# Side-chain replacements in a minibinder against a DOMON domain-containing protein

The target is a DOMON domain-containing protein from Pentapetalae.

Target sequence: MAGNLRLALSVLISLLLKSSAQSQTCLNHTFTDNKVFTSCRDLPQLTSYLHWTYDQNTAKLDMAFRHAGINASDRWVAWAINPNNNLNSAMVGAQALVAISESGGAPRAYTSSIQGYSTQLAEGNISYAISSLRATRQNSEITIYATLTLPNGTTNLVHLWQDGPLSASTPAQHQLATSNLQAKESLDLL

Starting minibinder sequence: NEELLKGLTEAQKQAVRAVLEEMKDEKDTDKYAAALMKAIQENGPVTPESKEVLTRLLAAIKAEQ

Computed backbone of the complex, before any changes:
């Protein structure tokens, strides 16, 4: 009886896992500095992951965006929110966190307000208050950490992410592959 | 509309016309923008004029949605 129950339970658990749309491998990740997040999601494009803790009462989003699988040392990565919540036009008006990674140095991070499709990701203020912003590179992975204050009552985001090459230490145009163009989604923060 | 294409080379215009016809029902303006940018980049120089054409085309496409 015990062996049959364990077998039946194991089969049922396996069926439940297979019926899931996607496994969340981000749950196995450990951050340095004893940093812990309450939520995470394996993002559907560009080998990327989002970890976050959202306090709805203060509207503070504490987040880490991880971008893995960097094959070249000189690259940029970005994570952004579109405040208009328009998934079909997510890039224009997006408020971005950008990290620049070059060999021989620690990555640097800055904010950029995206005004158009020809953006150079120039450094500038975004519409969210930022209380911290930093980037790291480890094991071919770039991570952007930030704490943002969102508008009161926010429960959902349209977010987008990207990577690309550097030209003269500044962001250059990313590839126009399908995976790059679909690196956006609606995210439930709760 | 041919006036919106003013400033592109003839090769660029032909490539852009093909994108506009192929993607006439596309609602995702990020995808539309990428296809138009690719058509321009692959068929001639990228200039301030061609960037302005792209901006005008995308505004017109969004207005039709």
């Amino acid at each position: 009886m015990a062996g049959n129950l364990r077998l039946a339970l194991s089969v049922l658990i396996s069926l439940l896992l297979k019926s899931s749309a996607q496994s969340q491998t981000c749950l196995n990740h450990t951050f340095t500095d004893n940093k812990v997040f309450t939520s995470c999601r394996d993002l559907p494009q560009l080998t990327s992951y989002l970890h976050w803790t959202y306090d709805q009462n203060t509207a503070k989003l504490d987040m880490a965006f991880r971008h893995a699988g960097i094959n070249a040392s000189d690259r940029w990565v970005a994570w952004a929110i579109n405040p208009n919540n328009n998934l079909n036009s997510a890039m224009v008006g997006a408020q971005a966190l950008v990290a620049i990674s070059e060999s021989g140095g620690a990555p640097r991070a800055y904010t950029s307000s995206i005004q158009g499709y020809s953006t150079q990701l120039a450094e500038g203020n975004i519409s969210y208050a930022i209380s911290s912003l930093r980037a790291t590179r480890q094991n071919s992975e770039i991570t952007i950490y930030a704490t943002l204050t969102l508008p009161n009552g926010t429960t959902n985001l349209v977010h987008l992410w990207q990577d690309g090459p550097l030209s003269a230490s500044t962001p250059a145009q990313h590839q126009l592959a399908t995976s790059n163009l679909q690196a956006k989604e609606s995210l439930d923060l709760l | 509309n041919e006036e919106l294409l003013k400033g592109l080379t003839e090769a660029q215009k032909q490539a852009v016309r093909a994108v506009l016809e192929e993607m006439k029902d596309e609602k995702d303006t990020d995808k539309y923008a990428a296809a138009l940018m690719k058509a321009i980049q692959e068929n001639g120089p990228v200039t301030p004029e061609s960037k302005e054409v792209l901006t005008r085309l995308l505004a017109a496409i969004k207005a039709e949605q």

All structures and binding outcomes described here come from computation, and none has been measured.

## p.Lys51Ala

The starting sequence serves as the working design, the best so far, against which each variant is compared. In binder helix 3, alanine replaces Lys51, which grazes target Ser118. Predicted affinity falls. The variant cannot be placed reliably on the target, and so faint an original contact does not readily explain the loss.

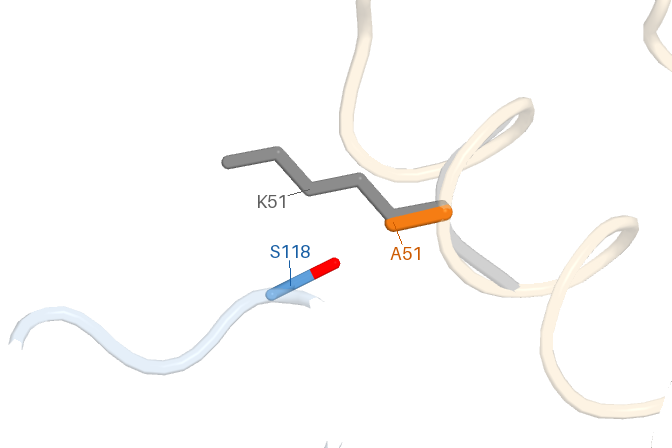
p.Lys51Ala laid onto the working design's pose near target Ser118, with the old side chain gray, the new one orange and target residues blue. Here and below, any dashes link polar atoms that lie close in one sampled model; the text goes by what most predictions agree on, which may be fewer bonds.

## p.Met37Val and p.Lys38Gln

Both replacements lie in binder helix 2, where Met37 lightly contacts target Tyr117 and Gln173, and Lys38 rests against target Leu176. The pair is predicted to weaken binding. No dependable pose emerges. Shorter side chains may lose reach, and β-branched valine suits a helix poorly, but the two effects cannot be separated.

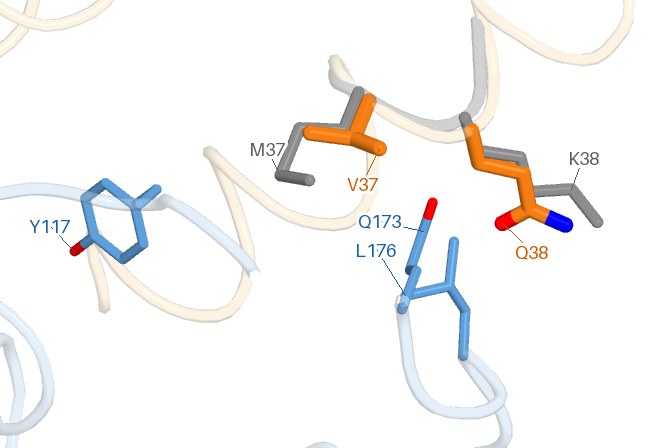
p.Met37Val and p.Lys38Gln with target Tyr117, Gln173 and Leu176.

## p.Asp28His

Histidine replaces Asp28, a binder loop residue that lies against target Asn88 and forms a salt bridge with Lys184 on a target strand. The modelled interface deteriorates sharply. The new contacts are uncertain, but a likely cause is the loss of the negative charge that pairs with the lysine.

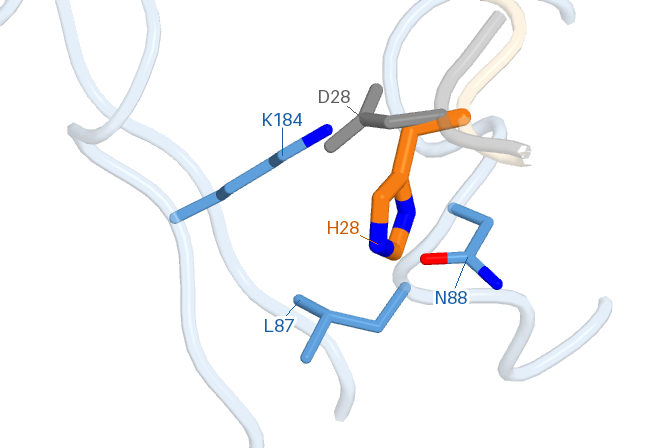
p.Asp28His laid onto the working design's pose, with target Asn88 and Lys184.

## p.Asp30Leu

This design puts leucine in place of Asp30 in binder helix 2. The aspartate contacts target Ser89, hydrogen-bonds to target Tyr117 and the backbone of Ala90 and Met91, and forms a salt bridge with target Lys184. Predicted affinity falls steeply, and the binding mode becomes unclear. Leucine has a similar branched shape but no polar side-chain atoms, so it probably leaves this network unsatisfied.

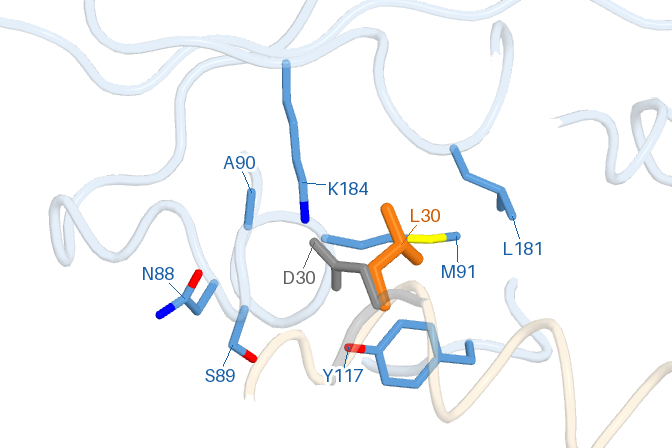
p.Asp30Leu overlaid on the working design's pose, with target Ala90, Met91, Tyr117 and Lys184.

## p.Asp28Asn and p.Asp30Pro

Both binder aspartates that pair with target Lys184 change here, one to a neutral amide and one to proline. The combination is expected to reduce affinity greatly. No reliable arrangement of the complex results. Removing both charges could be enough, and proline may also alter the backbone near the start of helix 2.

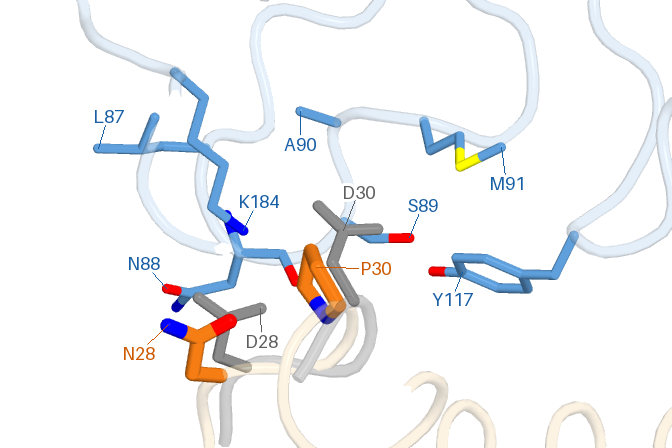
p.Asp28Asn and p.Asp30Pro overlaid on the working design's pose, with target Asn88, Tyr117 and Lys184.

## p.Asp28Asn and p.Lys31Ala

Asparagine again replaces the binder's salt-bridging Asp28, while alanine replaces Lys31, a helix 2 residue in marginal contact with target Gln182. The modelled interaction gets much weaker, leaving the new contacts unresolved. Asparagine keeps the size of aspartate without its charge, which points to the salt bridge, although the alanine may contribute.

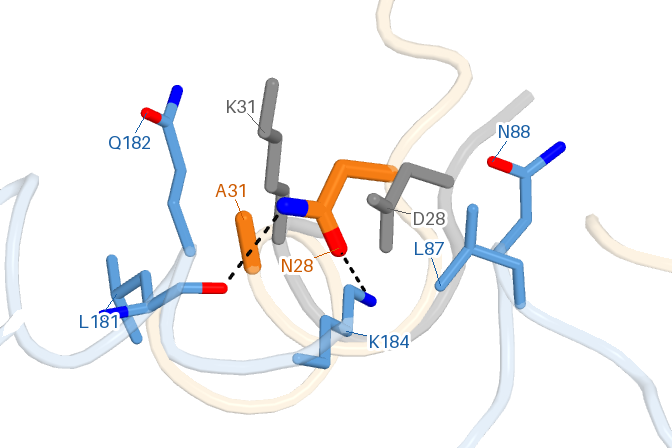
p.Asp28Asn and p.Lys31Ala with target Asn88, Gln182 and Lys184.

## p.Ala33Leu, p.Gln41Glu and p.Lys62Tyr

In binder helix 2, Ala33 sits against target Tyr117 and Gln41 hydrogen-bonds to target Gln173, whereas Lys62 in helix 3 has no consistent partner. With all three replaced, predicted affinity falls. The pose is uncertain. Leucine might crowd the target tyrosine, and glutamate lacks glutamine's side-chain hydrogen-bond donor, but no single replacement can be blamed.

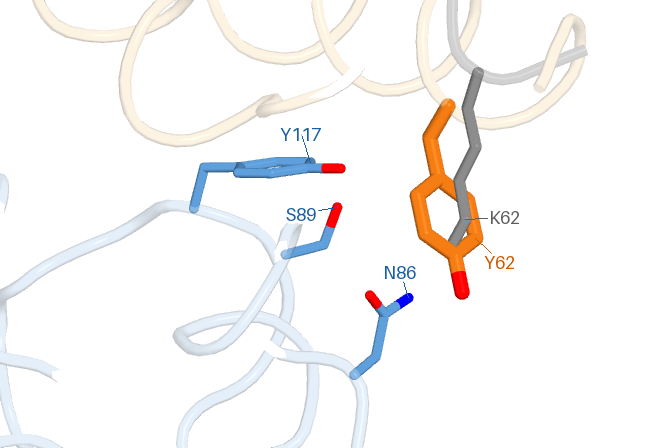
p.Lys62Tyr with target Asn86, Ser89 and Tyr117.

## p.Lys27Leu

Leucine replaces Lys27, a binder loop residue that brushes target Asn88. Predicted affinity is essentially unchanged. Leucine makes the same glancing contact, which suggests that this peripheral position has little preference between the two side chains. The replacement is not carried forward.

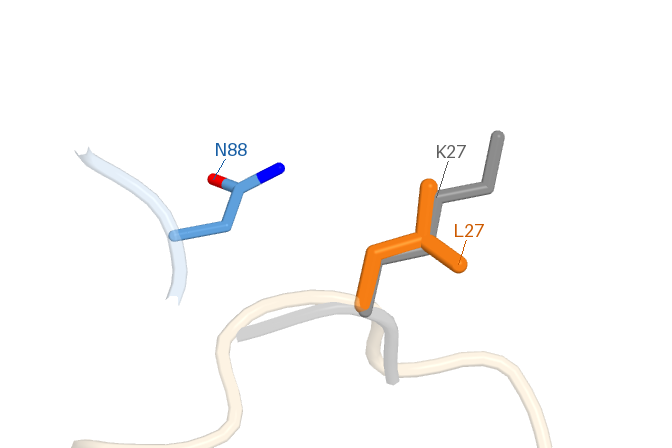
p.Lys27Leu beside target Asn88.

## p.Asp28Tyr

This design places an aromatic ring where binder Asp28 meets target Asn88 and Lys184. The replacement is predicted to weaken binding severely. The complex has no well-defined pose. Like histidine and asparagine, tyrosine offers the lysine no negative charge, a plausible common cause.

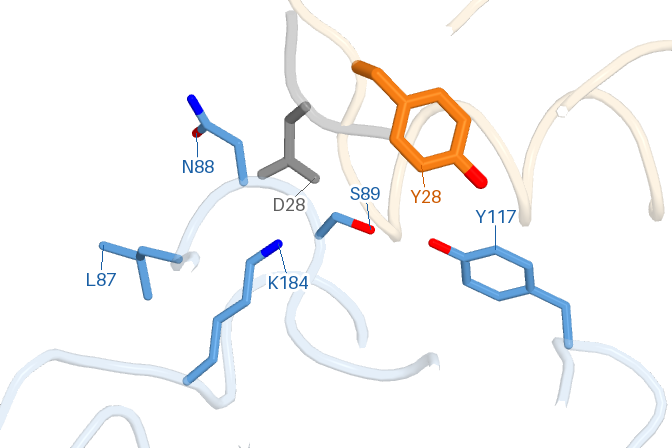
p.Asp28Tyr laid onto the working design's pose, with target Asn88, Tyr117 and Lys184.

## p.Asp30Thr and p.Leu58Ile

Threonine replaces binder Asp30, which links the target's Ala90 and Met91 backbone to its Lys184. Isoleucine replaces Leu58, which leans on target Tyr117 from binder helix 3. The modelled interface deteriorates greatly, and no new contacts can be assigned. A hydroxyl probably cannot stand in for the carboxylate, though isoleucine's share is unknown.

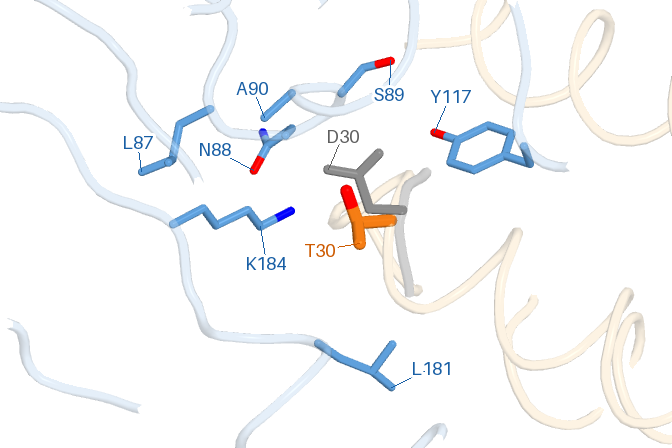
p.Asp30Thr overlaid on the working design's pose, with target Ser89, Ala90, Tyr117 and Lys184.

## p.Lys31Ile and p.Thr55Asp

Binder Lys31 only skims target Gln182, and Thr55 in binder helix 3 makes no lasting contact. When both are replaced, predicted affinity rises.

Ile31 has no steady partner, but Asp55 hydrogen-bonds to target Ser118. Elsewhere, binder Met37 settles against target Gln173 and Leu176, and binder Lys51 against target Ser118. The new hydrogen bond may help seat helix 3 along this target loop, although neither replacement is tested alone. Both enter the working design.

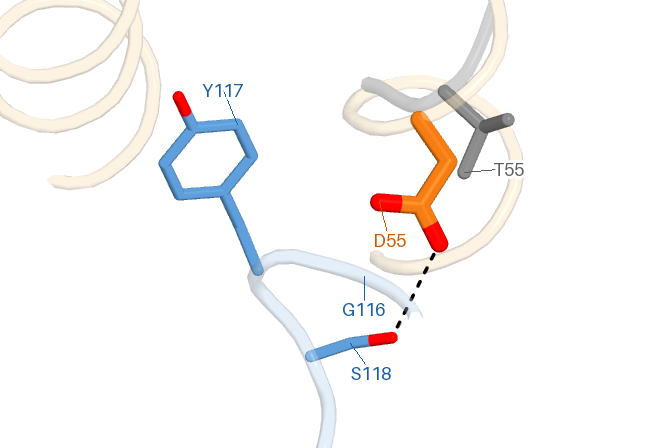
p.Thr55Asp with target Gly116, Tyr117 and Ser118.

## p.Asp30Glu, p.Leu54Lys and p.Asp55Asn

This design lengthens binder Asp30 within its polar network. In helix 3, it also puts a positive charge at Leu54, which grazes target Tyr117, and neutralizes Asp55, the partner of target Ser118. The modelled interaction gets far weaker, with no trustworthy pose. Glutamate may be too long for the site despite keeping the charge, but either helix 3 replacement could also be responsible.

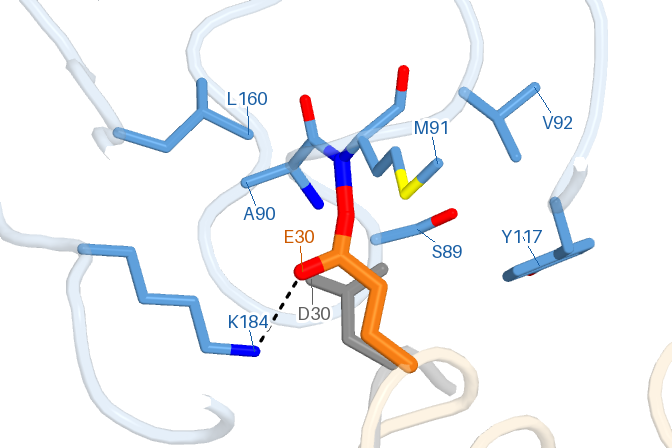
p.Asp30Glu with target Ala90, Met91, Tyr117 and Lys184.

## p.Thr29Ile, p.Lys62Tyr and p.Glu64Lys

Thr29, at the start of binder helix 2, hydrogen-bonds to target Ser89, Tyr117 and the Asn88 backbone. In the working design, binder Lys62 now hydrogen-bonds to target Ser89, while binder Glu64 has no regular contact. Replacing the three is expected to enhance affinity.

Ile29 keeps only the bond between its backbone and that of target Asn88, Tyr62 lightly touches target Ser89, and Lys64 remains without a partner. Also lost are the bond from binder Asp30's backbone to target Tyr117, binder Met37's packing with target Gln173, and binder Asp55's bond to target Ser118. These contacts do not explain the gain. All three replacements are carried forward, including p.Lys62Tyr, which earlier belonged to an unfavorable combination.

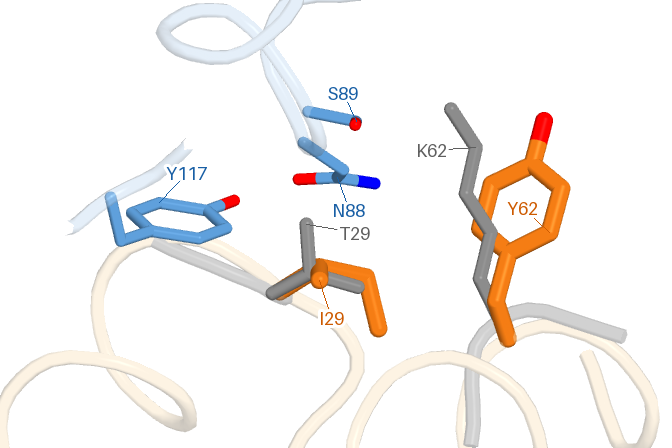
p.Thr29Ile and p.Lys62Tyr with target Asn88, Ser89 and Tyr117.

## p.Asp28Thr

Threonine replaces binder Asp28, whose remaining contact is the salt bridge with target Lys184. A large fall in predicted affinity follows, and the binder's placement becomes uncertain. Because a small polar residue fares poorly here, as the bulky rings do, lost charge is a better explanation than crowding.

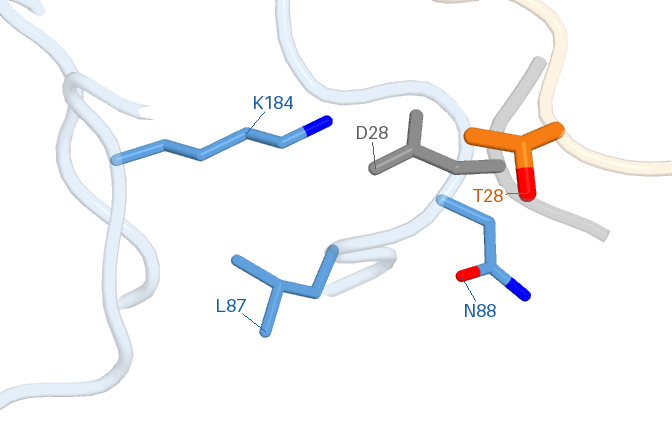
p.Asp28Thr with target Leu87, Asn88 and Lys184.

## p.Asp30Met and p.Lys38Arg

Methionine replaces binder Asp30, still bonded to target Ala90, Met91, Tyr117 and Lys184. Arginine replaces binder Lys38, now only just in reach of target Leu176. Together they are predicted to weaken binding substantially. The new contacts are undetermined. Methionine's inability to reproduce the carboxylate's bonds is a likelier cause than the conservative arginine, although the design does not isolate it.

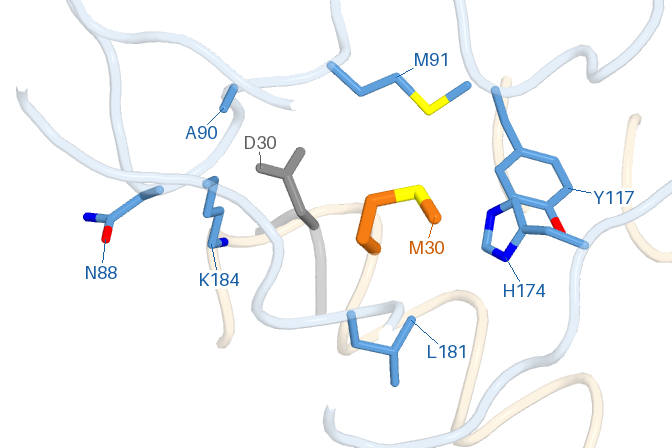
p.Asp30Met with target Ala90, Met91, Tyr117 and Lys184.

## p.Asp28Ser and p.Asp30Ile

The two binder aspartates that share target Lys184 become a small alcohol and a branched hydrocarbon. The modelled interface deteriorates severely. No credible pose remains, consistent with the loss of both salt bridges and the hydrogen bonds to the target backbone.

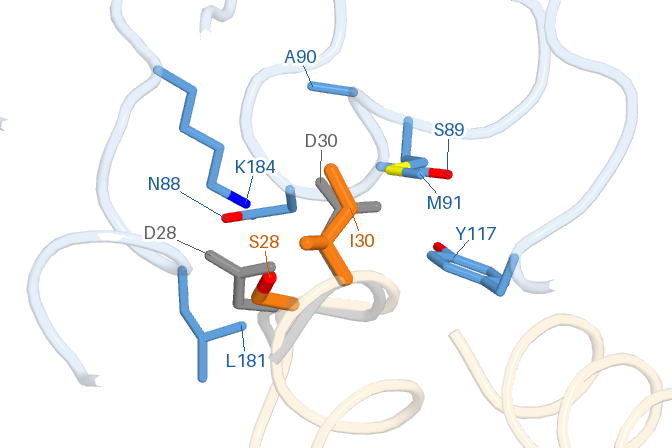
p.Asp28Ser and p.Asp30Ile laid onto the working design's pose, with target Asn88, Ala90, Met91 and Lys184.

## p.Leu58Ala

Binder Leu58, which rests against target Tyr117 from helix 3, is shortened to alanine. Predicted affinity rises sharply.

Ala58 still contacts the tyrosine, and its neighbors engage more closely. Binder Leu54 now packs against target Tyr117, binder Asp55 hydrogen-bonds to that residue's backbone, and binder Tyr62 settles onto target Ser89. Leucine probably acts as a spacer, whereas a small, helix-favoring alanine lets several turns approach the target. The gain belongs to this single replacement, which joins the working design.

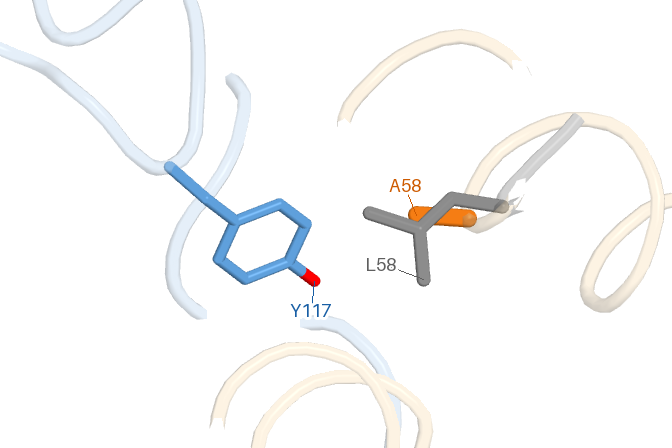
p.Leu58Ala beside target Tyr117.

## p.Asp30Glu and p.Leu54Lys

These replacements return with binder Asp55 left intact. Binder Asp30 now fits against target Ala90 and Met91 as well as bonding to their backbone, and binder Leu54 lies on target Tyr117. The pair is expected to reduce affinity drastically, and no pose is well supported. An extra methylene may misplace the carboxylate, or lysine may bring charge into a nonpolar contact. Since the two always appear together, their effects remain entangled.

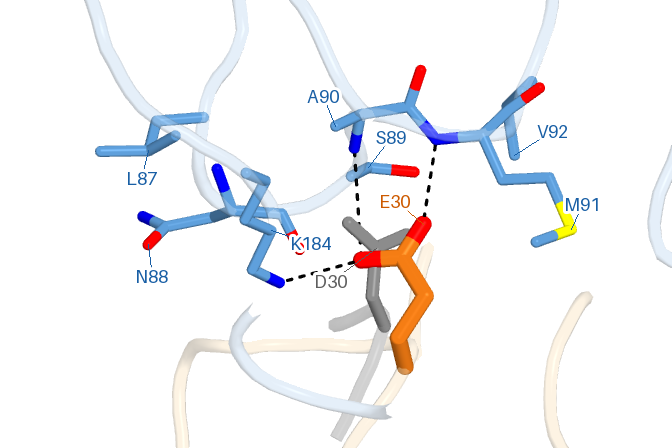
p.Asp30Glu with target Ser89, Ala90, Met91 and Lys184.

## p.Thr29Ile, p.Lys31Ile, p.Thr55Asp, p.Leu58Ala, p.Lys62Tyr and p.Glu64Lys combined

The best design overall carries these six replacements. Its predicted affinity is far above that of the start, and its interface is modelled with confidence.

Final sequence: NEELLKGLTEAQKQAVRAVLEEMKDEKDIDIYAAALMKAIQENGPVTPESKEVLDRLAAAIYAKQ

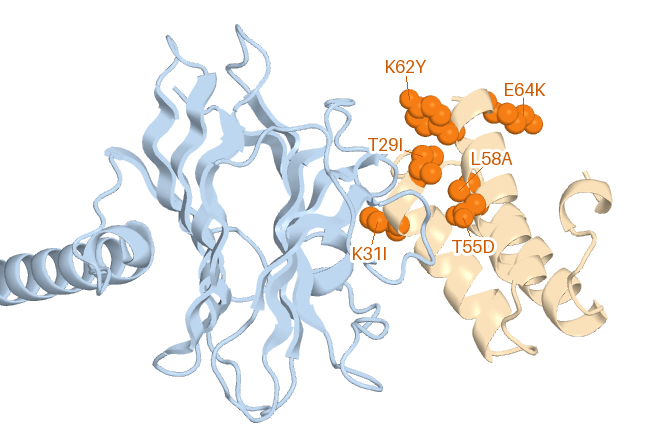
The whole final complex, with the target pale blue, the binder pale orange and side chains that differ from the start as orange spheres.

The predictions favor a binder anchored by aspartates at positions 28 and 30. Both pair with target Lys184, and Asp30 also hydrogen-bonds to target Tyr117 and the backbone of Ala90 and Met91. Every design that alters either has much lower predicted affinity, although only leucine is tested alone at position 30.

They also favor a close, nonpolar seat for target Tyr117, formed by binder Ala33, Met37, Leu54 and Ala58, with the clearest evidence for a small side chain at 58. Around it, binder Asp55 bonds to the target Tyr117 backbone, binder Gln41 to target Gln173, and the backbone of binder Ile29 to that of target Asn88. Binder Ala34, Lys51 and Tyr62 rest against target Leu181, Ser118 and Ser89, respectively. Binder position 27 accepts lysine or leucine, and positions 31 and 64 make no steady contact.

The predictions argue against removing either anchoring charge, restoring leucine's bulk at binder position 58, or trimming Lys51 to alanine. Less certainly, because they appear only in combinations, they also disfavor glutamate at 30, leucine at 33 and lysine at 54.